The target was the translesion error-prone DNA polymerase V autoproteolytic subunit from Enterobacterales.

Target sequence: MSCGVMSPCAGHEDNELNLHDFVVRNRPATFFVRASGLSMVDAGINDGAILVVDRSLTAEHGSIVVALVDGEFTVKILQTFPKLMLMPSNPAFKPIPVNPDTLEIWGVVTFALNQFPHVHAR

Starting nanobody (VHH), numbered sequentially along the chain: EVQLVESGGGLVQPGGSLTLSCAASGSTSGINYMAWYRQAPGKKRELVAGIWKDGKILYMDSVKGRFTISRDNAKNSVYLQMNSLRAEDTAVYYCAAVVITESGWLRYYWGQGTLVTVSS

Backbone model:
């Protein structure tokens, strides 16, 4: 079963879409950050995307996380086996091995909002 | 929104000690993580030590055993006790705070820096 652009999804009728309410499902635990760089483009996260991050979710293997590593924030895929690593979603970038004692996961990314450039974006 | 003011830098001889202080003011209720960074001339700014609101601490390897970070949550202040100083510790030291703002954005706030010079 799939939900396409040309057909309504099962379950809910039309309401005015409030994008904030749509993406912010747990407001006390939600924060926003801008993605920088290209390491996550294959996961649908473009340079400059707004990431919606939920601090209440437990990060698991395969979660897209915002993490603090060596004093710098990064966005990567969490790999918990066979080794603890932060994985890019772009073959041009290398995995980052991490020490569980120094890895600080700040939250799980639930949405990415990409902005596409206009023809006059110079 | 958050202002950070460092103090305690100066000139010191190798083997000497200094204490750096950083006081946060403004919208400080959201500060979860405070840290000291340093930048030597021609080098990239690097983490020295960080401390979370719950007391968790992280040090870079080159300063372990010589530097001690501490935090006073009531004063929104962080301190860096620097002992056994070496010439390679010469840098501008910056205080940083990581905040989730009232509007929900994760932001770094930085002080203006305090110069530490270790020289004979």
């Amino acid at each position: 079963m799939s939900c396409g652009v040309m057909s309504p999804c099962a379950g809910h009728e039309d309401n005015e879409l409030n994008l904030h309410d749509f993406v912010v499902r747990n407001r006390p635990a939600t924060f926003f950050v801008r993605a920088s760089g290209l390491s996550m483009v294959d996961a649908g996260i473009n340079d400059g995307a707004i990431l919606v991050v939920d601090r209440s979710l437990t990060a698991e293997h395969g979660s897209i996380v915002v993490a603090l590593v060596d004093g710098e924030f990064t966005v990567k895929i969490l790999q918990t086996f066979p080794k603890l690593m932060l994985m890019p979603s772009n073959p041009a970038f290398k995995p980052i091995p991490v020490n569980p004692d120094t890895l600080e996961i700040w939250g799980v990314v639930t949405f990415a909002l990409n902005q596409f450039p206009h023809v006059h974006a110079r | 929104e958050v202002q950070l003011v460092e103090s305690g830098g100066g000139l010191v001889q190798p083997g000497g000690s200094l204490t750096l202080s950083c006081a946060a003011s403004g919208s400080t209720s959201g500060i979860n993580y405070m840290a000291w960074y340093r930048q030597a001339p021609g080098k990239k700014r690097e983490l020295v030590a960080g401390i979370w609101k719950d007391g968790k601490i992280l040090y870079m390897d080159s300063v372990k055993g010589r530097f001690t970070i501490s935090r006073d949550n009531a004063k929104n202040s962080v301190y860096l006790q620097m002992n056994s100083l070496r010439a390679e510790d010469t840098a501008v030291y910056y205080c940083a705070a990581v905040v989730i703002t009232e509007s929900g954005w994760l932001r770094y706030y930085w002080g203006q820096g305090t110069l530490v010079t270790v020289s004979s």

All structures here came from modelling, and their effects on binding were predicted rather than measured.

The first candidate was V98M, in the binder's CDR3, where the valine rested against target F73 and W106. It came out behind in the prediction, so the starting sequence remained the working design. No reliable binding arrangement emerged for the methionine variant. A plausible reading is that a short, branched side chain fitted against those aromatic rings better than a long, flexible one.

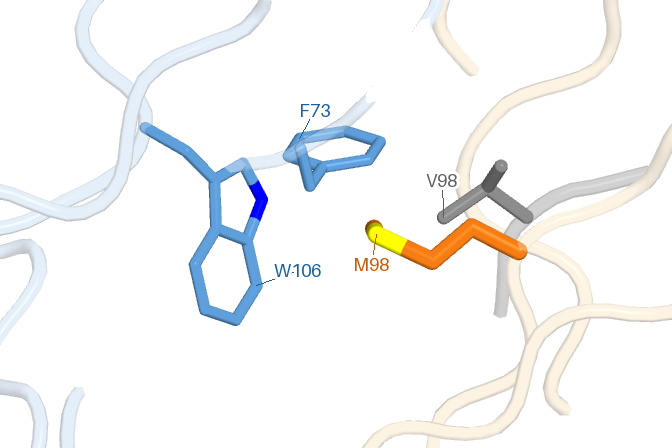
V98M beside target F73 and W106, with the old side chain in gray, the new one in orange and target residues in blue. The close-ups each come from a single predicted structure, whose polar contacts are dashed; a bond that most other predictions lack is treated as absent in the text.

K53R/W105R changed a CDR2 lysine that had no consistent target contact and a CDR3 tryptophan that lay across target F32, V33 and I50. The calculation strongly disfavored the pair and could not place the binder with confidence. Putting a charge on that hydrophobic patch seems the likelier problem, although neither arginine was tested alone.

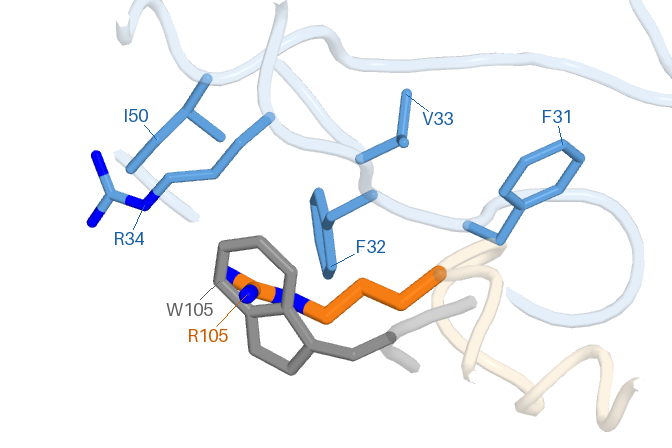
W105R superimposed on the earlier design's pose, with target F31, F32, V33, R34 and I50.

In CDR2, K56Y replaced a lysine that leaned on target E104 and formed a salt bridge with it. This candidate came out far behind in the prediction. There was no dependable model of the new contacts, but tyrosine cannot supply a positive charge, and losing the ion pair may have mattered at this stage.

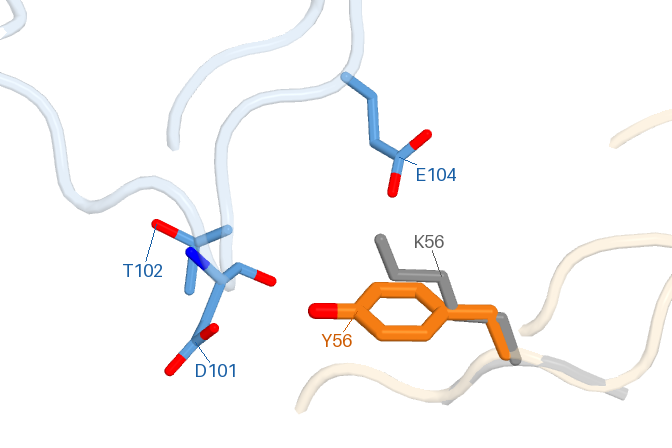
K56Y overlaid on the earlier design's pose, near target D101, T102 and E104.

W105Y put a different aromatic residue where the binder's tryptophan covered target F32, V33 and I50. It was heavily disfavored by the calculation, and its placement was uncertain. Aromatic character alone was apparently insufficient: the patch may need the broader surface of tryptophan's fused rings.

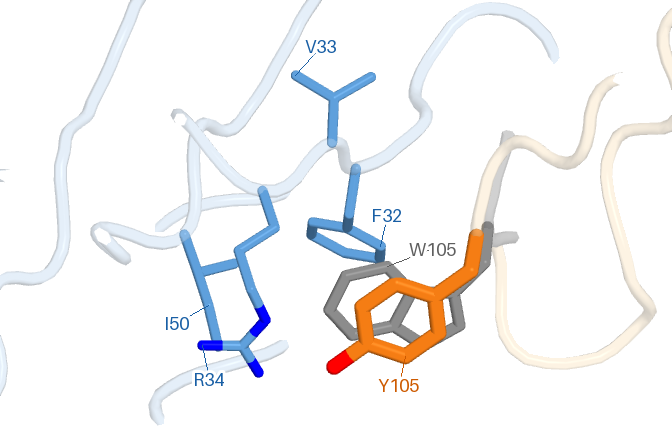
W105Y with target F32, V33, R34 and I50.

Next door, G104P replaced a glycine whose backbone hydrogen-bonded to the backbone of target F32. The prediction put it far behind the working design, with no trustworthy complex to inspect. Binder G104 and L106 had both paired with this target strand through their main chains. Proline lacks an amide hydrogen and restricts backbone shape, so it probably disrupted that pairing.

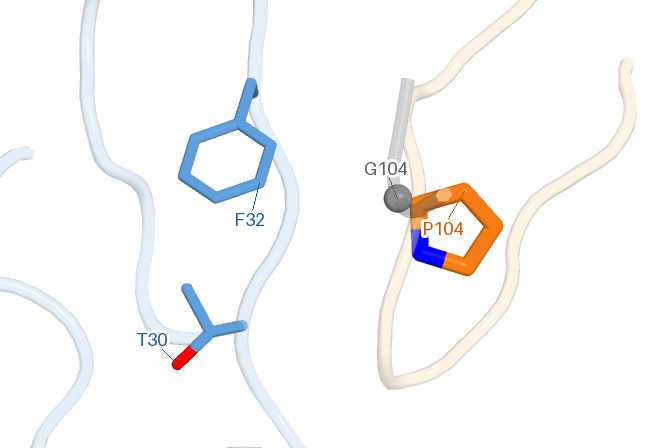
G104P placed on the earlier design's pose, beside target T30 and F32.

V98L returned to the binder valine that touched target F73 and W106. The calculation disfavored it by a wide margin, and the binding geometry was unresolved. Leucine and methionine are both hydrophobic and both larger than valine, so the two results together suggest that space here was limited.

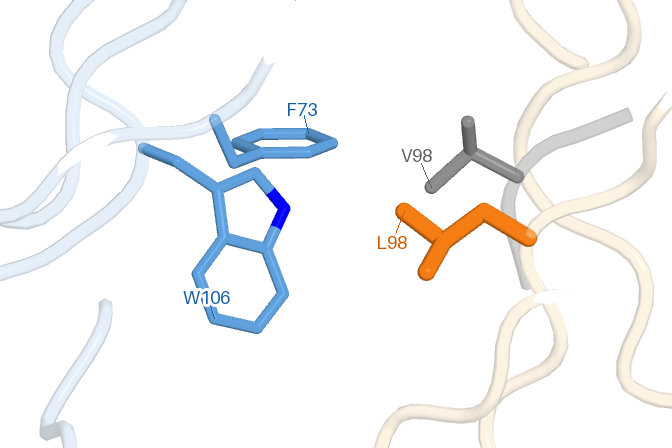
V98L next to target F73 and W106.

In CDR1, N32E replaced an asparagine that only grazed target W106. This candidate came out ahead in the prediction and became the working design. The glutamate formed a salt bridge with target R55 and settled against target W106. Its extra length and negative charge likely let an underused position reach a complementary partner.

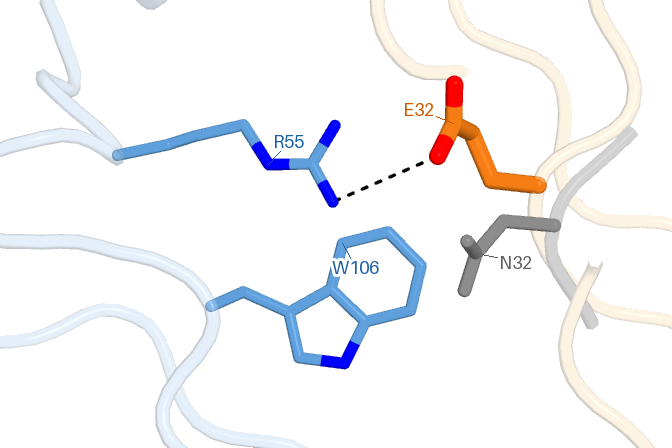
N32E with target R55 and W106.

E32F/G104Y changed that glutamate, with its contacts to target R55 and W106, along with the glycine bonded to target F32. The combination was strongly disfavored by the calculation. The phenylalanine made only glancing contact with R55 and W106, while the tyrosine kept the backbone bond, lay against target F32 and hydrogen-bonded to target R27. The lost salt bridge may have outweighed those additions, but the two mutations' effects could not be separated.

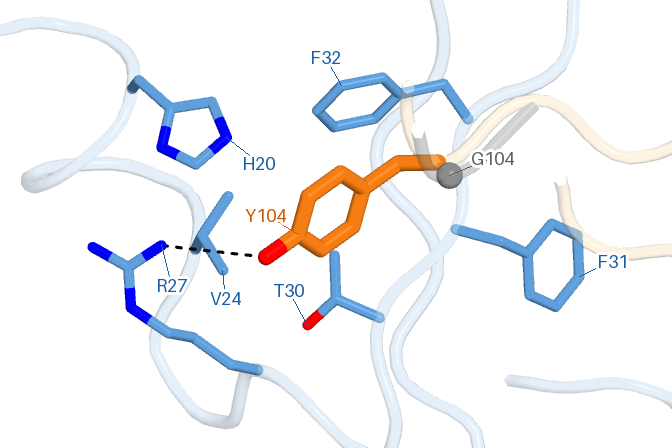
G104Y among target H20, V24, R27, T30, F31 and F32.

W52R/Y108M altered two loops. The CDR2 tryptophan had touched target L68 and E104, and the CDR3 tyrosine had rested on target F73 while hydrogen-bonding to the backbone of target G71. The calculation favored this candidate, and both mutations were carried forward alongside N32E. The arginine formed a salt bridge with E104, whereas the methionine merely brushed G71. The new charge pair is a tempting explanation, though neither mutation can take the credit alone.

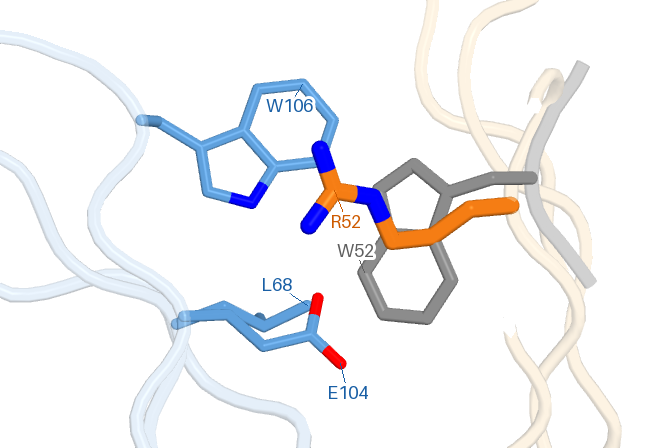
W52R with target L68, E104 and W106.

L58H replaced a CDR2 leucine lying against target T102 and E104. It came out about level in the prediction, so leucine stayed. The histidine touched E104 and hydrogen-bonded to it, and binder M108 gained contact with target L68 and G71. However, binder Y37 lost its hydrogen bond to target G71, binder L47 lost its packing against target D70 and G71, and binder D61 approached the similarly charged target D101. The gains and losses may have cancelled.

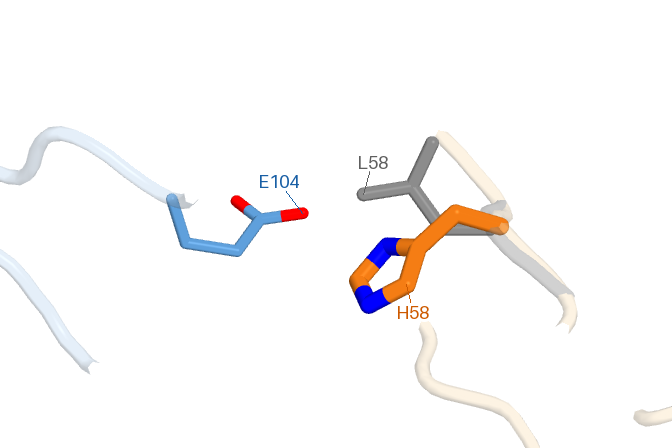
L58H beside target E104, with the old binder superimposed on the new pose.

R52Y exchanged the binder arginine that was salt-bridged to target E104 for a tyrosine. The prediction put it ahead, and it joined the working design. The tyrosine hydrogen-bonded to E104 and set its ring against target W106, while binder Y33 also gained a hydrogen bond and packing with E104. In the binder's framework, Y37 traded its bond to target G71 for contact with target D70, and L47 stopped packing against those two residues. Tyrosine probably suited this spot because it could serve both an acidic neighbor and an aromatic one.

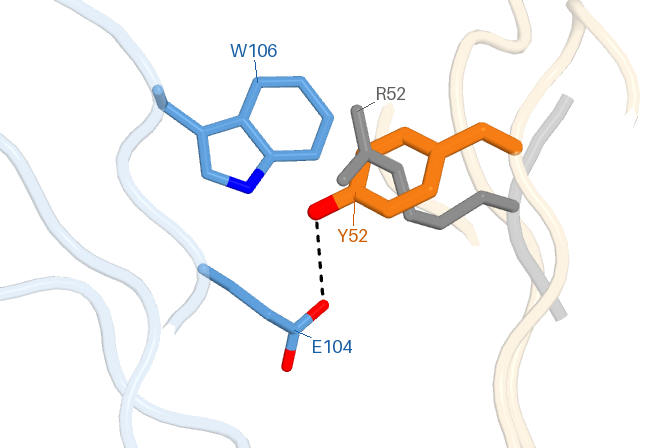
R52Y with target E104 and W106.

E32Y/W105E replaced the binder glutamate that engaged target R55 and W106, plus the tryptophan now spanning target F32, V33, R34 and I50. It fell far behind in the prediction and gave no convincing complex. Removing a salt bridge and placing an acid on a largely hydrophobic patch could each have been costly.

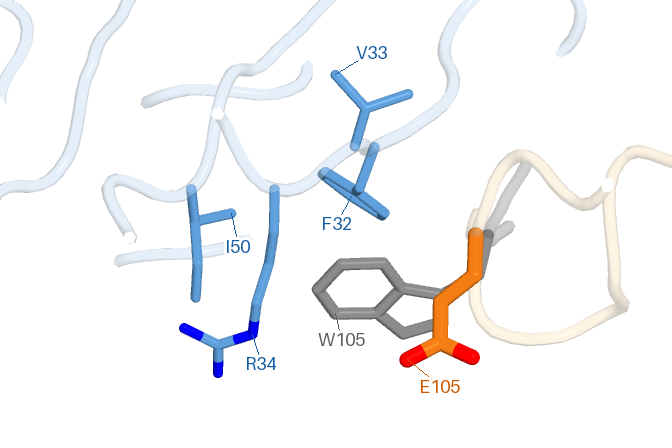
W105E overlaid on the earlier design's pose, with target F32, V33, R34 and I50.

G104L was another substitution of the binder glycine paired with the backbone of target F32. The calculation strongly disfavored it. The binder shifted, with the leucine touching target V33 and I50 and making its backbone bond to target R34 instead. Some contacts formed elsewhere, but binder E32 lost target R55 and W106, and binder Y33 lost target L68. Every candidate that replaced this glycine fared badly, suggesting that its small size or backbone freedom helped the loop sit against the strand.

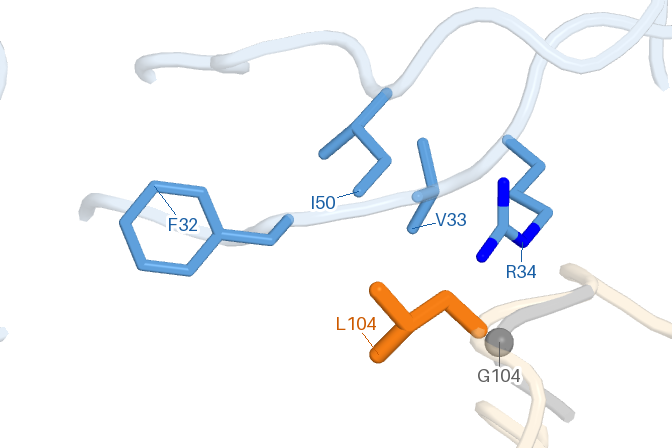
G104L with target F32, V33, R34 and I50, the old binder overlaid on the new pose.

M108R replaced a CDR3 methionine that by now nestled against target L68, G71 and F73. It came out far behind in the prediction. The arginine hydrogen-bonded to the G71 backbone and formed a salt bridge with target E72, while binder L47 lost a backbone hydrogen bond to target D70. The new polar contacts apparently did not repay the lost nonpolar packing, perhaps because a charged group pays a price for leaving water.

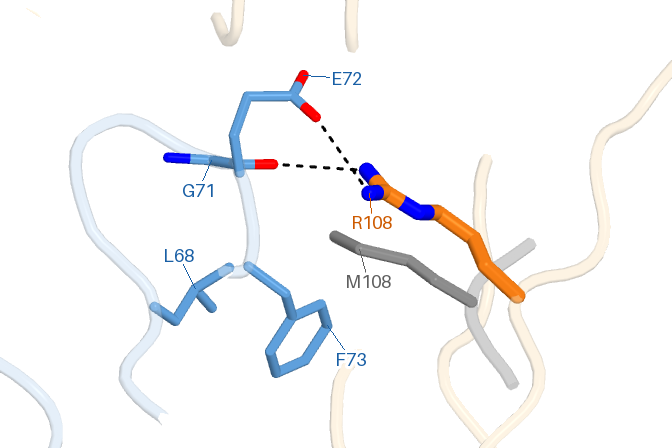
M108R among target L68, G71, E72 and F73.

Y33I/M108H changed the same methionine, on target L68, G71 and F73, together with a CDR1 tyrosine that contacted target L68, E104 and W106 and hydrogen-bonded to E104. The pair was heavily disfavored by the calculation. Isoleucine retained only W106, and histidine only F73. Binder Y37, R45 and L47 lost contacts with target D70, although Y37 regained its bond to target G71 and binder K56 its salt bridge to target E104. Reduced coverage at either mutated position could explain the result.

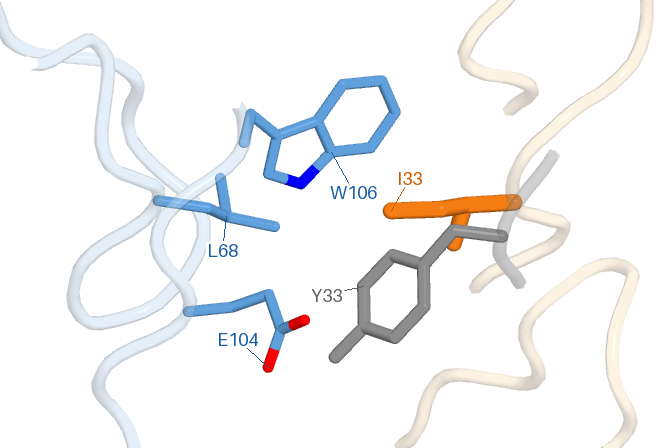
Y33I with target L68, E104 and W106.

The best design overall carried N32E/W52Y/Y108M relative to the start. It came out far ahead of the starting nanobody in the prediction, and its interface was modelled with confidence.

Final sequence: EVQLVESGGGLVQPGGSLTLSCAASGSTSGIEYMAWYRQAPGKKRELVAGIYKDGKILYMDSVKGRFTISRDNAKNSVYLQMNSLRAEDTAVYYCAAVVITESGWLRMYWGQGTLVTVSS

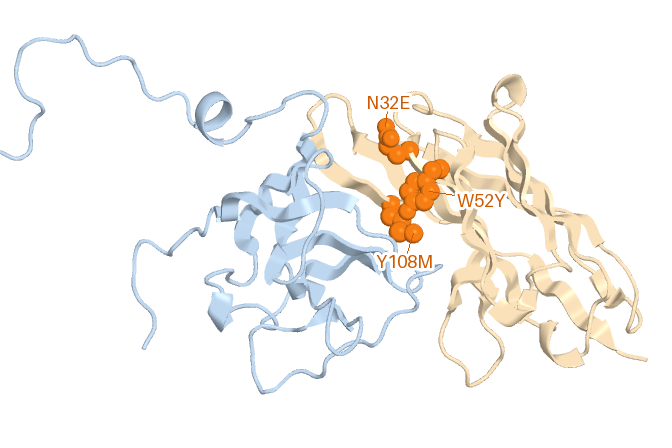
The whole final complex, with the target in pale blue, the binder in pale orange and the side chains that differ from the start as orange spheres.

For this target, the predictions favored a CDR3 that paired with an exposed strand and covered the hydrophobic surface around it. Binder G104 and L106 supplied the backbone bonds to target F32, and a full-sized tryptophan at binder position 105 covered target F32, V33, R34 and I50. A compact valine at binder position 98 suited target F73 and W106, while a flexible, nonpolar methionine at 108 fitted against target L68, G71 and F73.

Around that core, the predictions favored an acid at binder position 32 facing target R55, and tyrosines at 33 and 52 that could both hydrogen-bond to target E104 and touch target W106. Binder position 58 accepted leucine or histidine. Binder I100 and L106 added hydrophobic contacts, and framework R45 and K64 formed salt bridges with target E72 and D101 respectively, though none of these was varied.

The binder changes to avoid, according to the calculation, were enlarging V98, replacing G104 or W105, and putting arginine at 108. Tyrosine at 56 was also disfavored in the starting design, even though K56 was no longer part of the final interface. Aromatics at 32, isoleucine at 33 and histidine at 108 looked unpromising too, but each was tested only alongside another mutation.